# Reading a minibinder's interface with a TfoX domain protein

A phenylalanine on a beta strand marks this binding site, offering both an aromatic ring to lean on and a backbone for hydrogen bonds. It belongs to a TfoX N-terminal domain-containing protein from Eubacteriales. The binder, 71 residues long, lays two helices across this site, which is made mostly of strands.

Target sequence: MNRDKARELLEKELRIRPTVKASAIFTGKHGSMGFHAGRFYAVTVVKRKGEVVLIAPDDGLKCPYSSLDAMLRNWHILLVIFNR

Starting binder: MTLAELEAEIAEEVFSEVLEVADRMGKSSSHMLEQVVRYAAKLIRYGFNRAIVVRIAVRVYERHERRRAAQ

Modelled complex:
Amino acid sequence: MNRDKARELLEKELRIRPTVKASAIFTGKHGSMGFHAGRFYAVTVVKRKGEVVLIAPDDGLKCPYSSLDAMLRNWHILLVIFNR
Amino acid sequence: MTLAELEAEIAEEVFSEVLEVADRMGKSSSHMLEQVVRYAAKLIRYGFNRAIVVRIAVRVYERHERRRAAQ
């Protein structure tokens, strides 16, 4: 989905829940924090004080970001998962 | 719309998007196939009908490869 839509959906859900599950493609620099460029990941997005943390639990990887917008510069969101 | 039609529509959209992003990033055909297979497995775990997911994955991947070969 486009970045503005992804931001809207993630912000809306993060106001209700502490975490949001999604499927996404890493579009940042290959190998950064262990992520492979162009690879699909099942991710959990966690909002904390002054940061957003993206976790790929099946892969044992994570990356902190200063904001949701900073995260979305490196991640193409495919689906946002609303149950749980 | 039936559940089968909805699952097929969602599968078509997400597989197409995976391939478009990978293509924009200059990824190989083997990389694209791997991502389609991995995402198909995830949709099946989410409860999508296996036969529908596999059929759509094959159709979308083959169509994409034909388009790439024509360029």

Each step makes one or more replacements in the best design so far and is judged against that design. All structures are computed, and every outcome comes from comparing modelled interfaces rather than from measurement.

Step 1. Is Val21Pro/Gln35Lys expected to enhance or reduce affinity? Result: Expected to reduce it greatly. In the starting binder, Val21 on the first helix rests against target Ile25 and His76, while Gln35 on the second meets target Arg39 and hydrogen-bonds to the Phe40 backbone. The variant finds no reliable placement. Proline may disrupt the helix, but the two replacements cannot be judged separately.

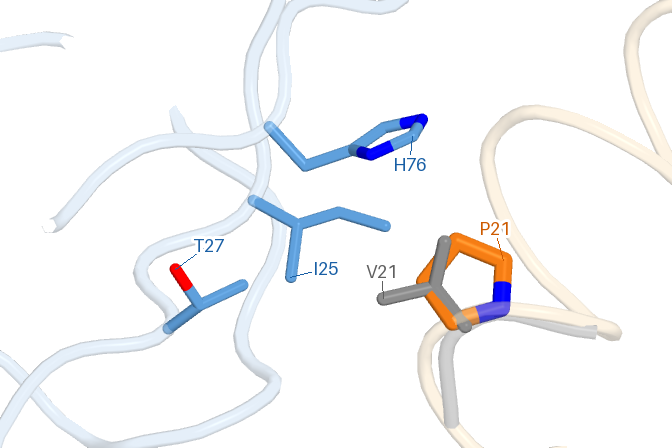
Val21Pro laid onto the earlier pose, with the old side chain gray, the new one orange, and target Ile25, Thr27 and His76 blue. Here and below, any dashes link polar atoms that lie close in one sampled model; only those that persist from model to model count as bonds in the text.

Step 2. Which word fits the His31Pro variant's predicted binding, stronger or weaker? Result: Weaker. His31, early in the binder's second helix, lies against target Gly38 and hydrogen-bonds to its backbone. Proline keeps no consistent contact and may also strain the helix. Binder Glu17 loses its packing against target His76 as well.

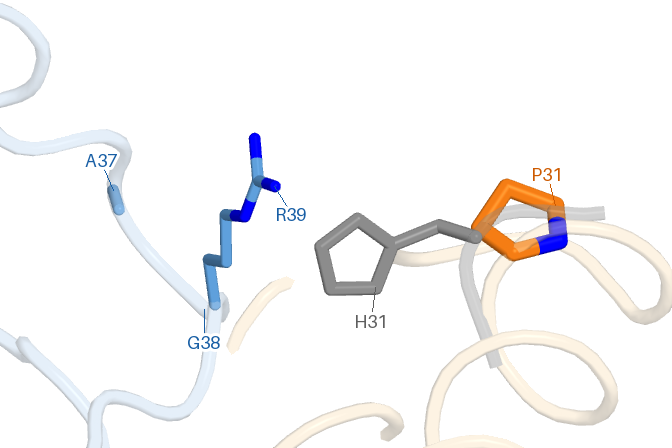
His31Pro beside target Ala37, Gly38 and Arg39.

Step 3. If His31Gln is made, does predicted binding suffer? Result: Yes, severely. Where histidine sits against target Gly38, glutamine leaves the binder without a dependable pose. Glutamine can also form hydrogen bonds, so polarity alone seems insufficient here.

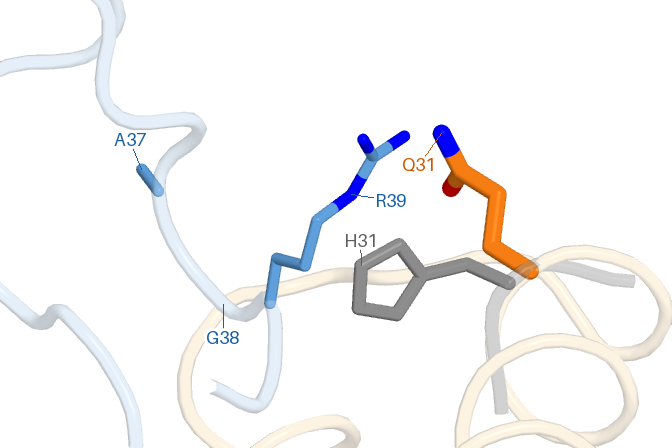
His31Gln with target Ala37, Gly38 and Arg39.

Step 4. Is Lys42Glu expected to raise or lower affinity? Result: Expected to raise it, and the replacement is carried forward. Lys42, on the binder's second helix, touches target Phe40 and forms a salt bridge with target Asp58. Glutamate keeps the Phe40 contact and adds target Ala42, although its charge now matches that of nearby Asp58. New salt bridges appear elsewhere, joining binder Glu34, Arg38 and Arg45 to target Arg39, Asp59 and Asp58, respectively. These probably outweigh the local repulsion.

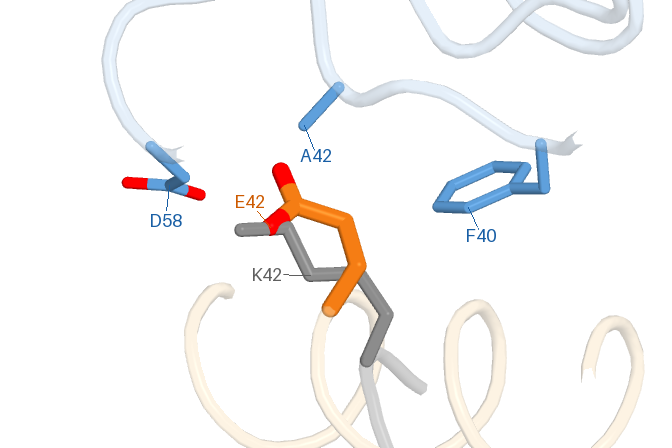
Lys42Glu near target Phe40, Ala42 and Asp58.

Step 5. Is modelled binding stronger or weaker with Val21Thr/Arg38His? Result: Much weaker. Binder Val21 covers target Ile25 and His76, and Arg38, on the binder's second helix, reaches the target's Phe40 backbone and Asp59. The variant cannot be placed with confidence. Threonine brings a hydroxyl to a largely nonpolar contact, and histidine is shorter than arginine and mostly uncharged, so either could be responsible.

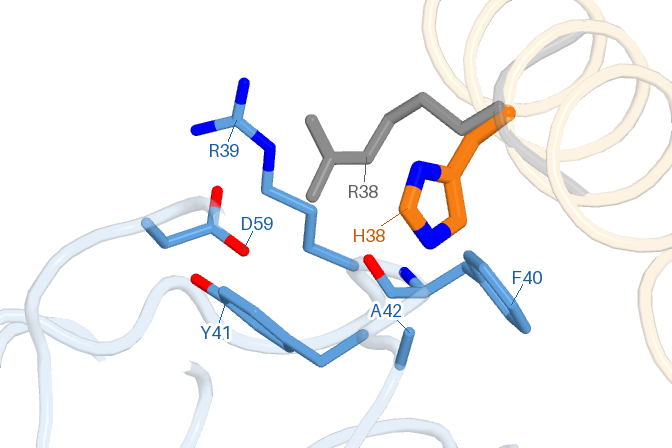
Arg38His laid onto the earlier pose, with target Arg39, Phe40, Tyr41, Ala42 and Asp59.

Step 6. Would His31Asn hurt predicted binding? Result: Yes, it would. Asparagine only grazes target Gly38 and lacks histidine's hydrogen bond, perhaps because it is too short to fill the space. Binder Glu34 also loses its salt bridge to target Arg39, and binder Glu42 its contact with target Ala42.

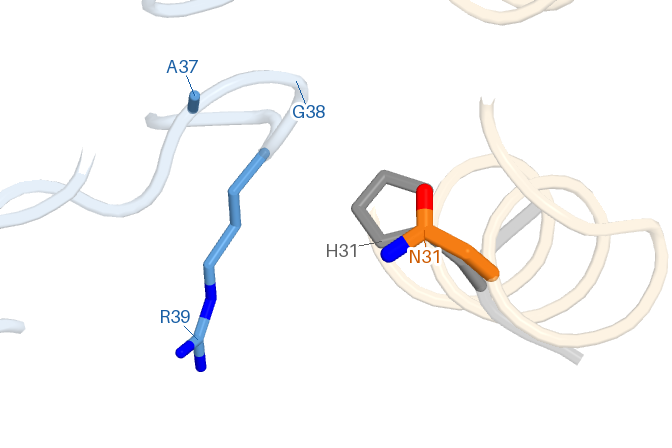
His31Asn next to target Ala37, Gly38 and Arg39.

Step 7. Is Met25Phe expected to be affinity-enhancing or affinity-reducing? Result: Expected to be strongly reducing. Met25, at the end of the binder's first helix, nestles against target Thr27, Ala37 and Gly38. Phenylalanine touches the same residues, but binder Val18 parts from target Ile25, and binder His31 from target Gly38. The rigid ring may prop apart surfaces that flexible methionine lets close.

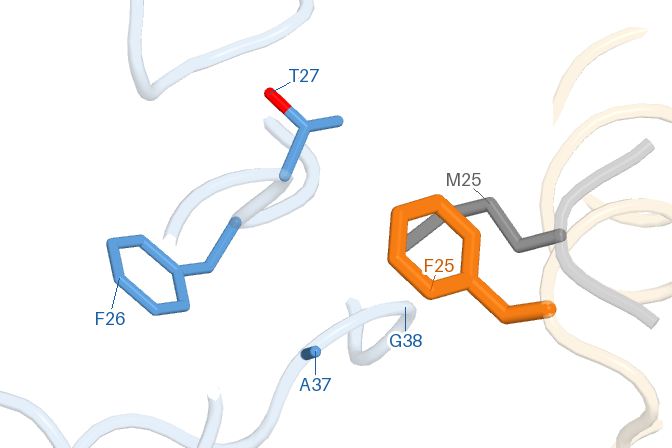
Met25Phe among target Phe26, Thr27, Ala37 and Gly38.

Step 8. Pick the word for the Tyr39Ala variant's computed binding: stronger or weaker? Result: Stronger, so alanine stays. Tyr39, on the binder's second helix, hydrogen-bonds to target Ser23 and touches target Phe40 and Leu78. Alanine retains only Phe40. Binder Arg38 now settles against Phe40 too, while binder Glu34 loses its salt bridge. A smaller side chain may let the helix seat better, even though it touches less.

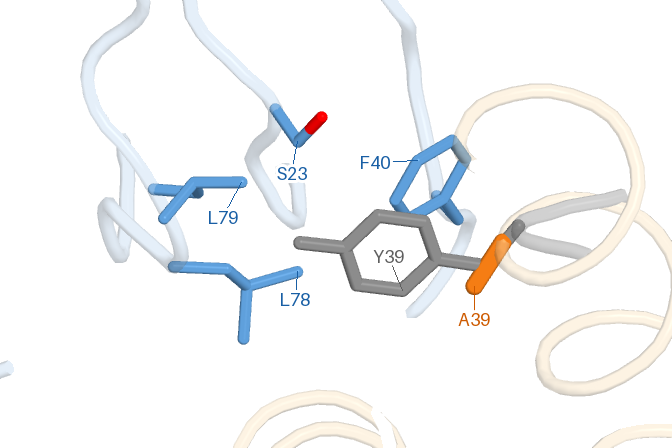
Tyr39Ala facing target Ser23, Phe40, Leu78 and Leu79.

Step 9. If Lys27Glu is made, does modelled binding suffer? Result: Yes, greatly. Lys27, in the loop between the binder's first two helices, hydrogen-bonds to the backbone of target Ala37. Glutamate merely brushes target Ala37 and Gly38. A likely reason is that lysine can donate a hydrogen bond to a backbone carbonyl, which glutamate cannot.

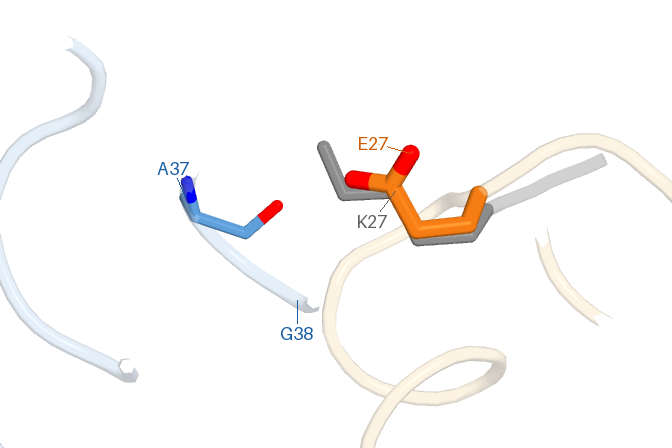
Lys27Glu beside target Ala37 and Gly38.

Step 10. Is Glu17Trp expected to enhance or reduce affinity? Result: Expected to reduce it. Glu17, on the binder's first helix, hydrogen-bonds to target His76 and the Met1 backbone, and lies against target Leu78. Tryptophan touches Met1 and His76 but gives up those bonds and Leu78. Bulk appears to be a poor substitute for these polar links.

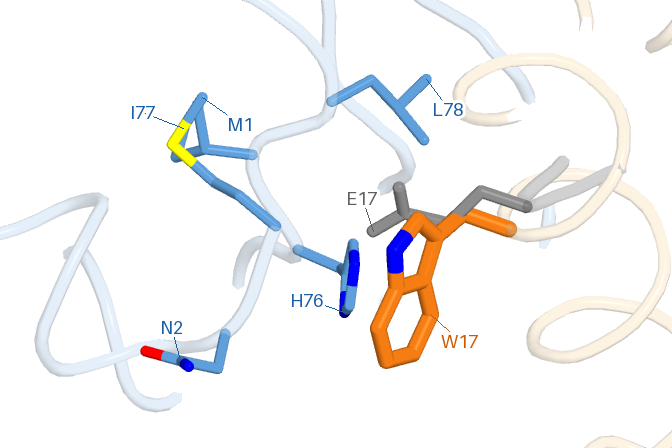
Glu17Trp with target Met1, Asn2, His76, Ile77 and Leu78.

Step 11. Does Glu17Val make predicted binding stronger or weaker? Result: Far weaker. The binder adopts a different pose, in which valine meets target Ile25 and His76. Like tryptophan, valine loses glutamate's hydrogen bonds, which suggests that they help position the first helix.

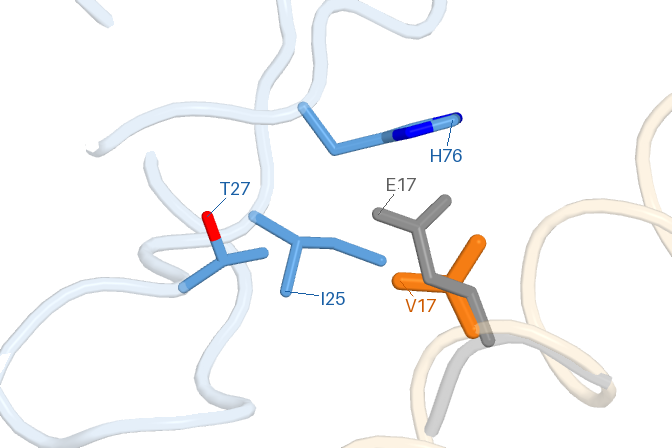
Glu17Val with the old binder laid onto the new pose, near target Ile25, Thr27 and His76.

Step 12. Would computed binding suffer with Gln35Trp? Result: Yes, badly. Binder Gln35 lies along target Arg39 and bonds to the Phe40 backbone, whereas the tryptophan variant has no trustworthy pose. The large ring probably cannot fit where the slim amide approaches the strand.

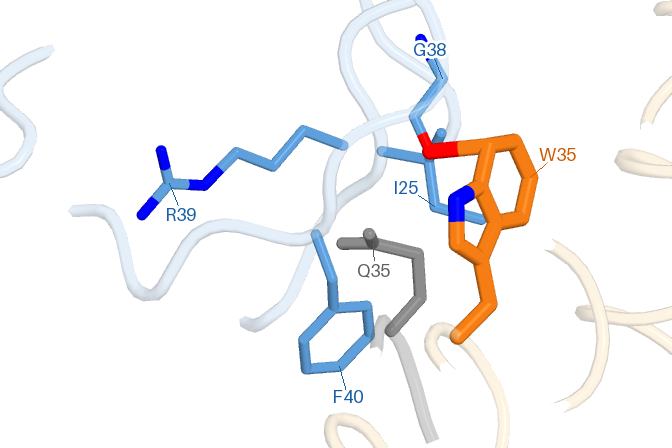
Gln35Trp near target Ile25, Gly38, Arg39 and Phe40.

Step 13. Is Arg38Trp expected to raise or lower affinity? Result: Expected to lower it. Tryptophan still touches target Phe40 and removes a positive charge from beside target Arg39, but it forfeits the hydrogen bond to the Phe40 backbone and the salt bridge to target Asp59. Binder Glu17 also loses its packing against target His76 and Leu78. Arginine's polar links seem worth the nearby like charge.

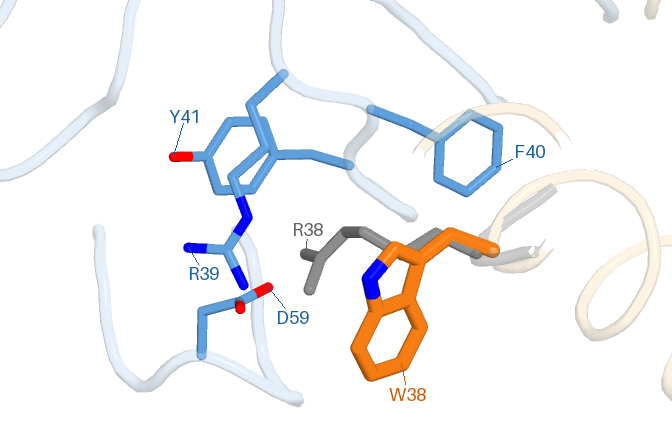
Arg38Trp beside target Arg39, Phe40, Tyr41 and Asp59.

Step 14. Which describes the Ala39Lys variant's predicted binding, stronger or weaker? Result: Much weaker. Binder Ala39 sits against target Phe40, and with lysine no convincing placement emerges. Since bulky tyrosine does allow a pose here, size alone is an unlikely cause. Burying a charge near target Phe40 and Leu78 is a more plausible one.

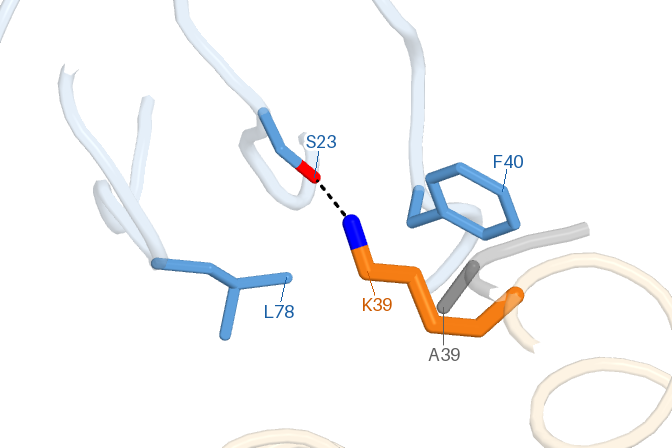
Ala39Lys with target Ser23, Phe40 and Leu78.

Step 15. If Tyr46Phe is made, does predicted binding suffer? Result: No, it holds about steady, and the best design so far keeps tyrosine. Both rings, late in the binder's second helix, rest on target Ile81, so the hydroxyl appears to contribute little.

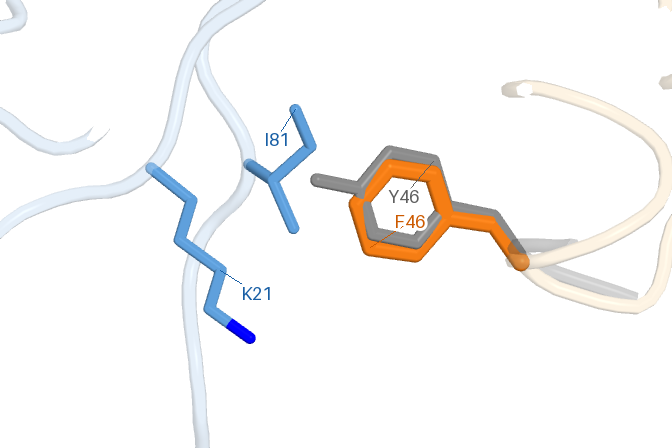
Tyr46Phe next to target Lys21 and Ile81.

Step 16. Is Ala22Leu/Tyr46Gln expected to be affinity-enhancing or affinity-reducing? Result: Expected to be enhancing, and both replacements are kept. On the binder's first helix, Ala22 hardly reaches target Gly38, whereas leucine packs against both Gly38 and target Ile25. Binder Gln46 preserves the contact with target Ile81, while binder Arg45 loses its salt bridge to target Asp58. Leucine may fill a nonpolar gap, but neither replacement is tested alone, so the credit cannot be assigned.

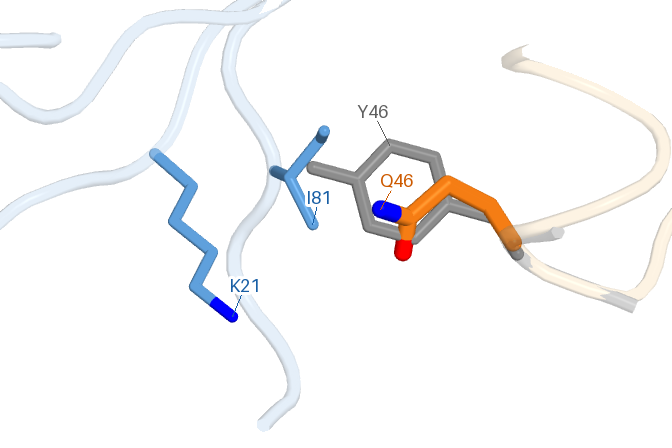
Tyr46Gln next to target Lys21 and Ile81.

Step 17. Is modelled binding stronger or weaker with Ser29Pro/His31Phe? Result: Neither; it is about equal, and the pair is not adopted. Position 29, near the start of the binder's second helix, makes no lasting target contact as serine or proline. Phenylalanine trades histidine's hydrogen bond for packing against target Gly38, and binder Arg38 loses its links to the target's Phe40 backbone and Asp59. A ring may suit position 31, though the accompanying proline clouds that inference, and the contacts do not explain why these losses cost so little.

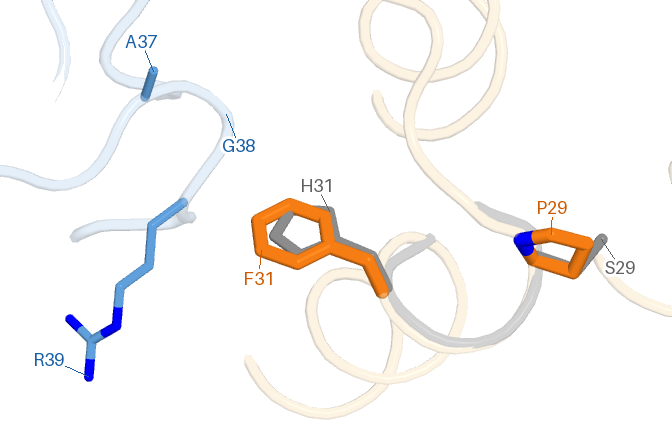
Ser29Pro/His31Phe with target Ala37, Gly38 and Arg39.

The best design overall comes from step 16. It carries Ala22Leu/Tyr39Ala/Lys42Glu/Tyr46Gln, has a confidently modelled interface, and is predicted to bind far better than the starting binder.

Final binder: MTLAELEAEIAEEVFSEVLEVLDRMGKSSSHMLEQVVRAAAELIRQGFNRAIVVRIAVRVYERHERRRAAQ

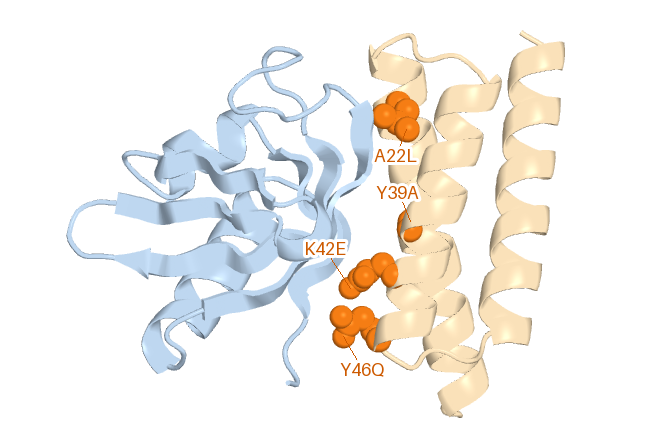
The whole final complex, with the target pale blue, the binder pale orange, and side chains that differ from the start as orange spheres.

What does this target want from a binder? On the first helix, the predictions favor nonpolar side chains: Ile10 and Val14 against target Leu79, then Val18, Val21 and Leu22 around target Ile25, and flexible Met25 by target Thr27 and Ala37. They also favor well-placed polar groups, with binder Glu17 bonding to target Met1 and His76, and binder Lys27, His31, Gln35 and Arg38 following the target backbone from Ala37 to Phe40. Farther along the second helix, they prefer a small residue at 39 and glutamate over lysine at 42, while position 46 reaches target Ile81 with either a ring or an amide.

In the binder, the predictions argue against hydrophobic replacements at 17, large rings at 25, 35 or 38, glutamate at 27, lysine at 39, and proline or an amide side chain at 31.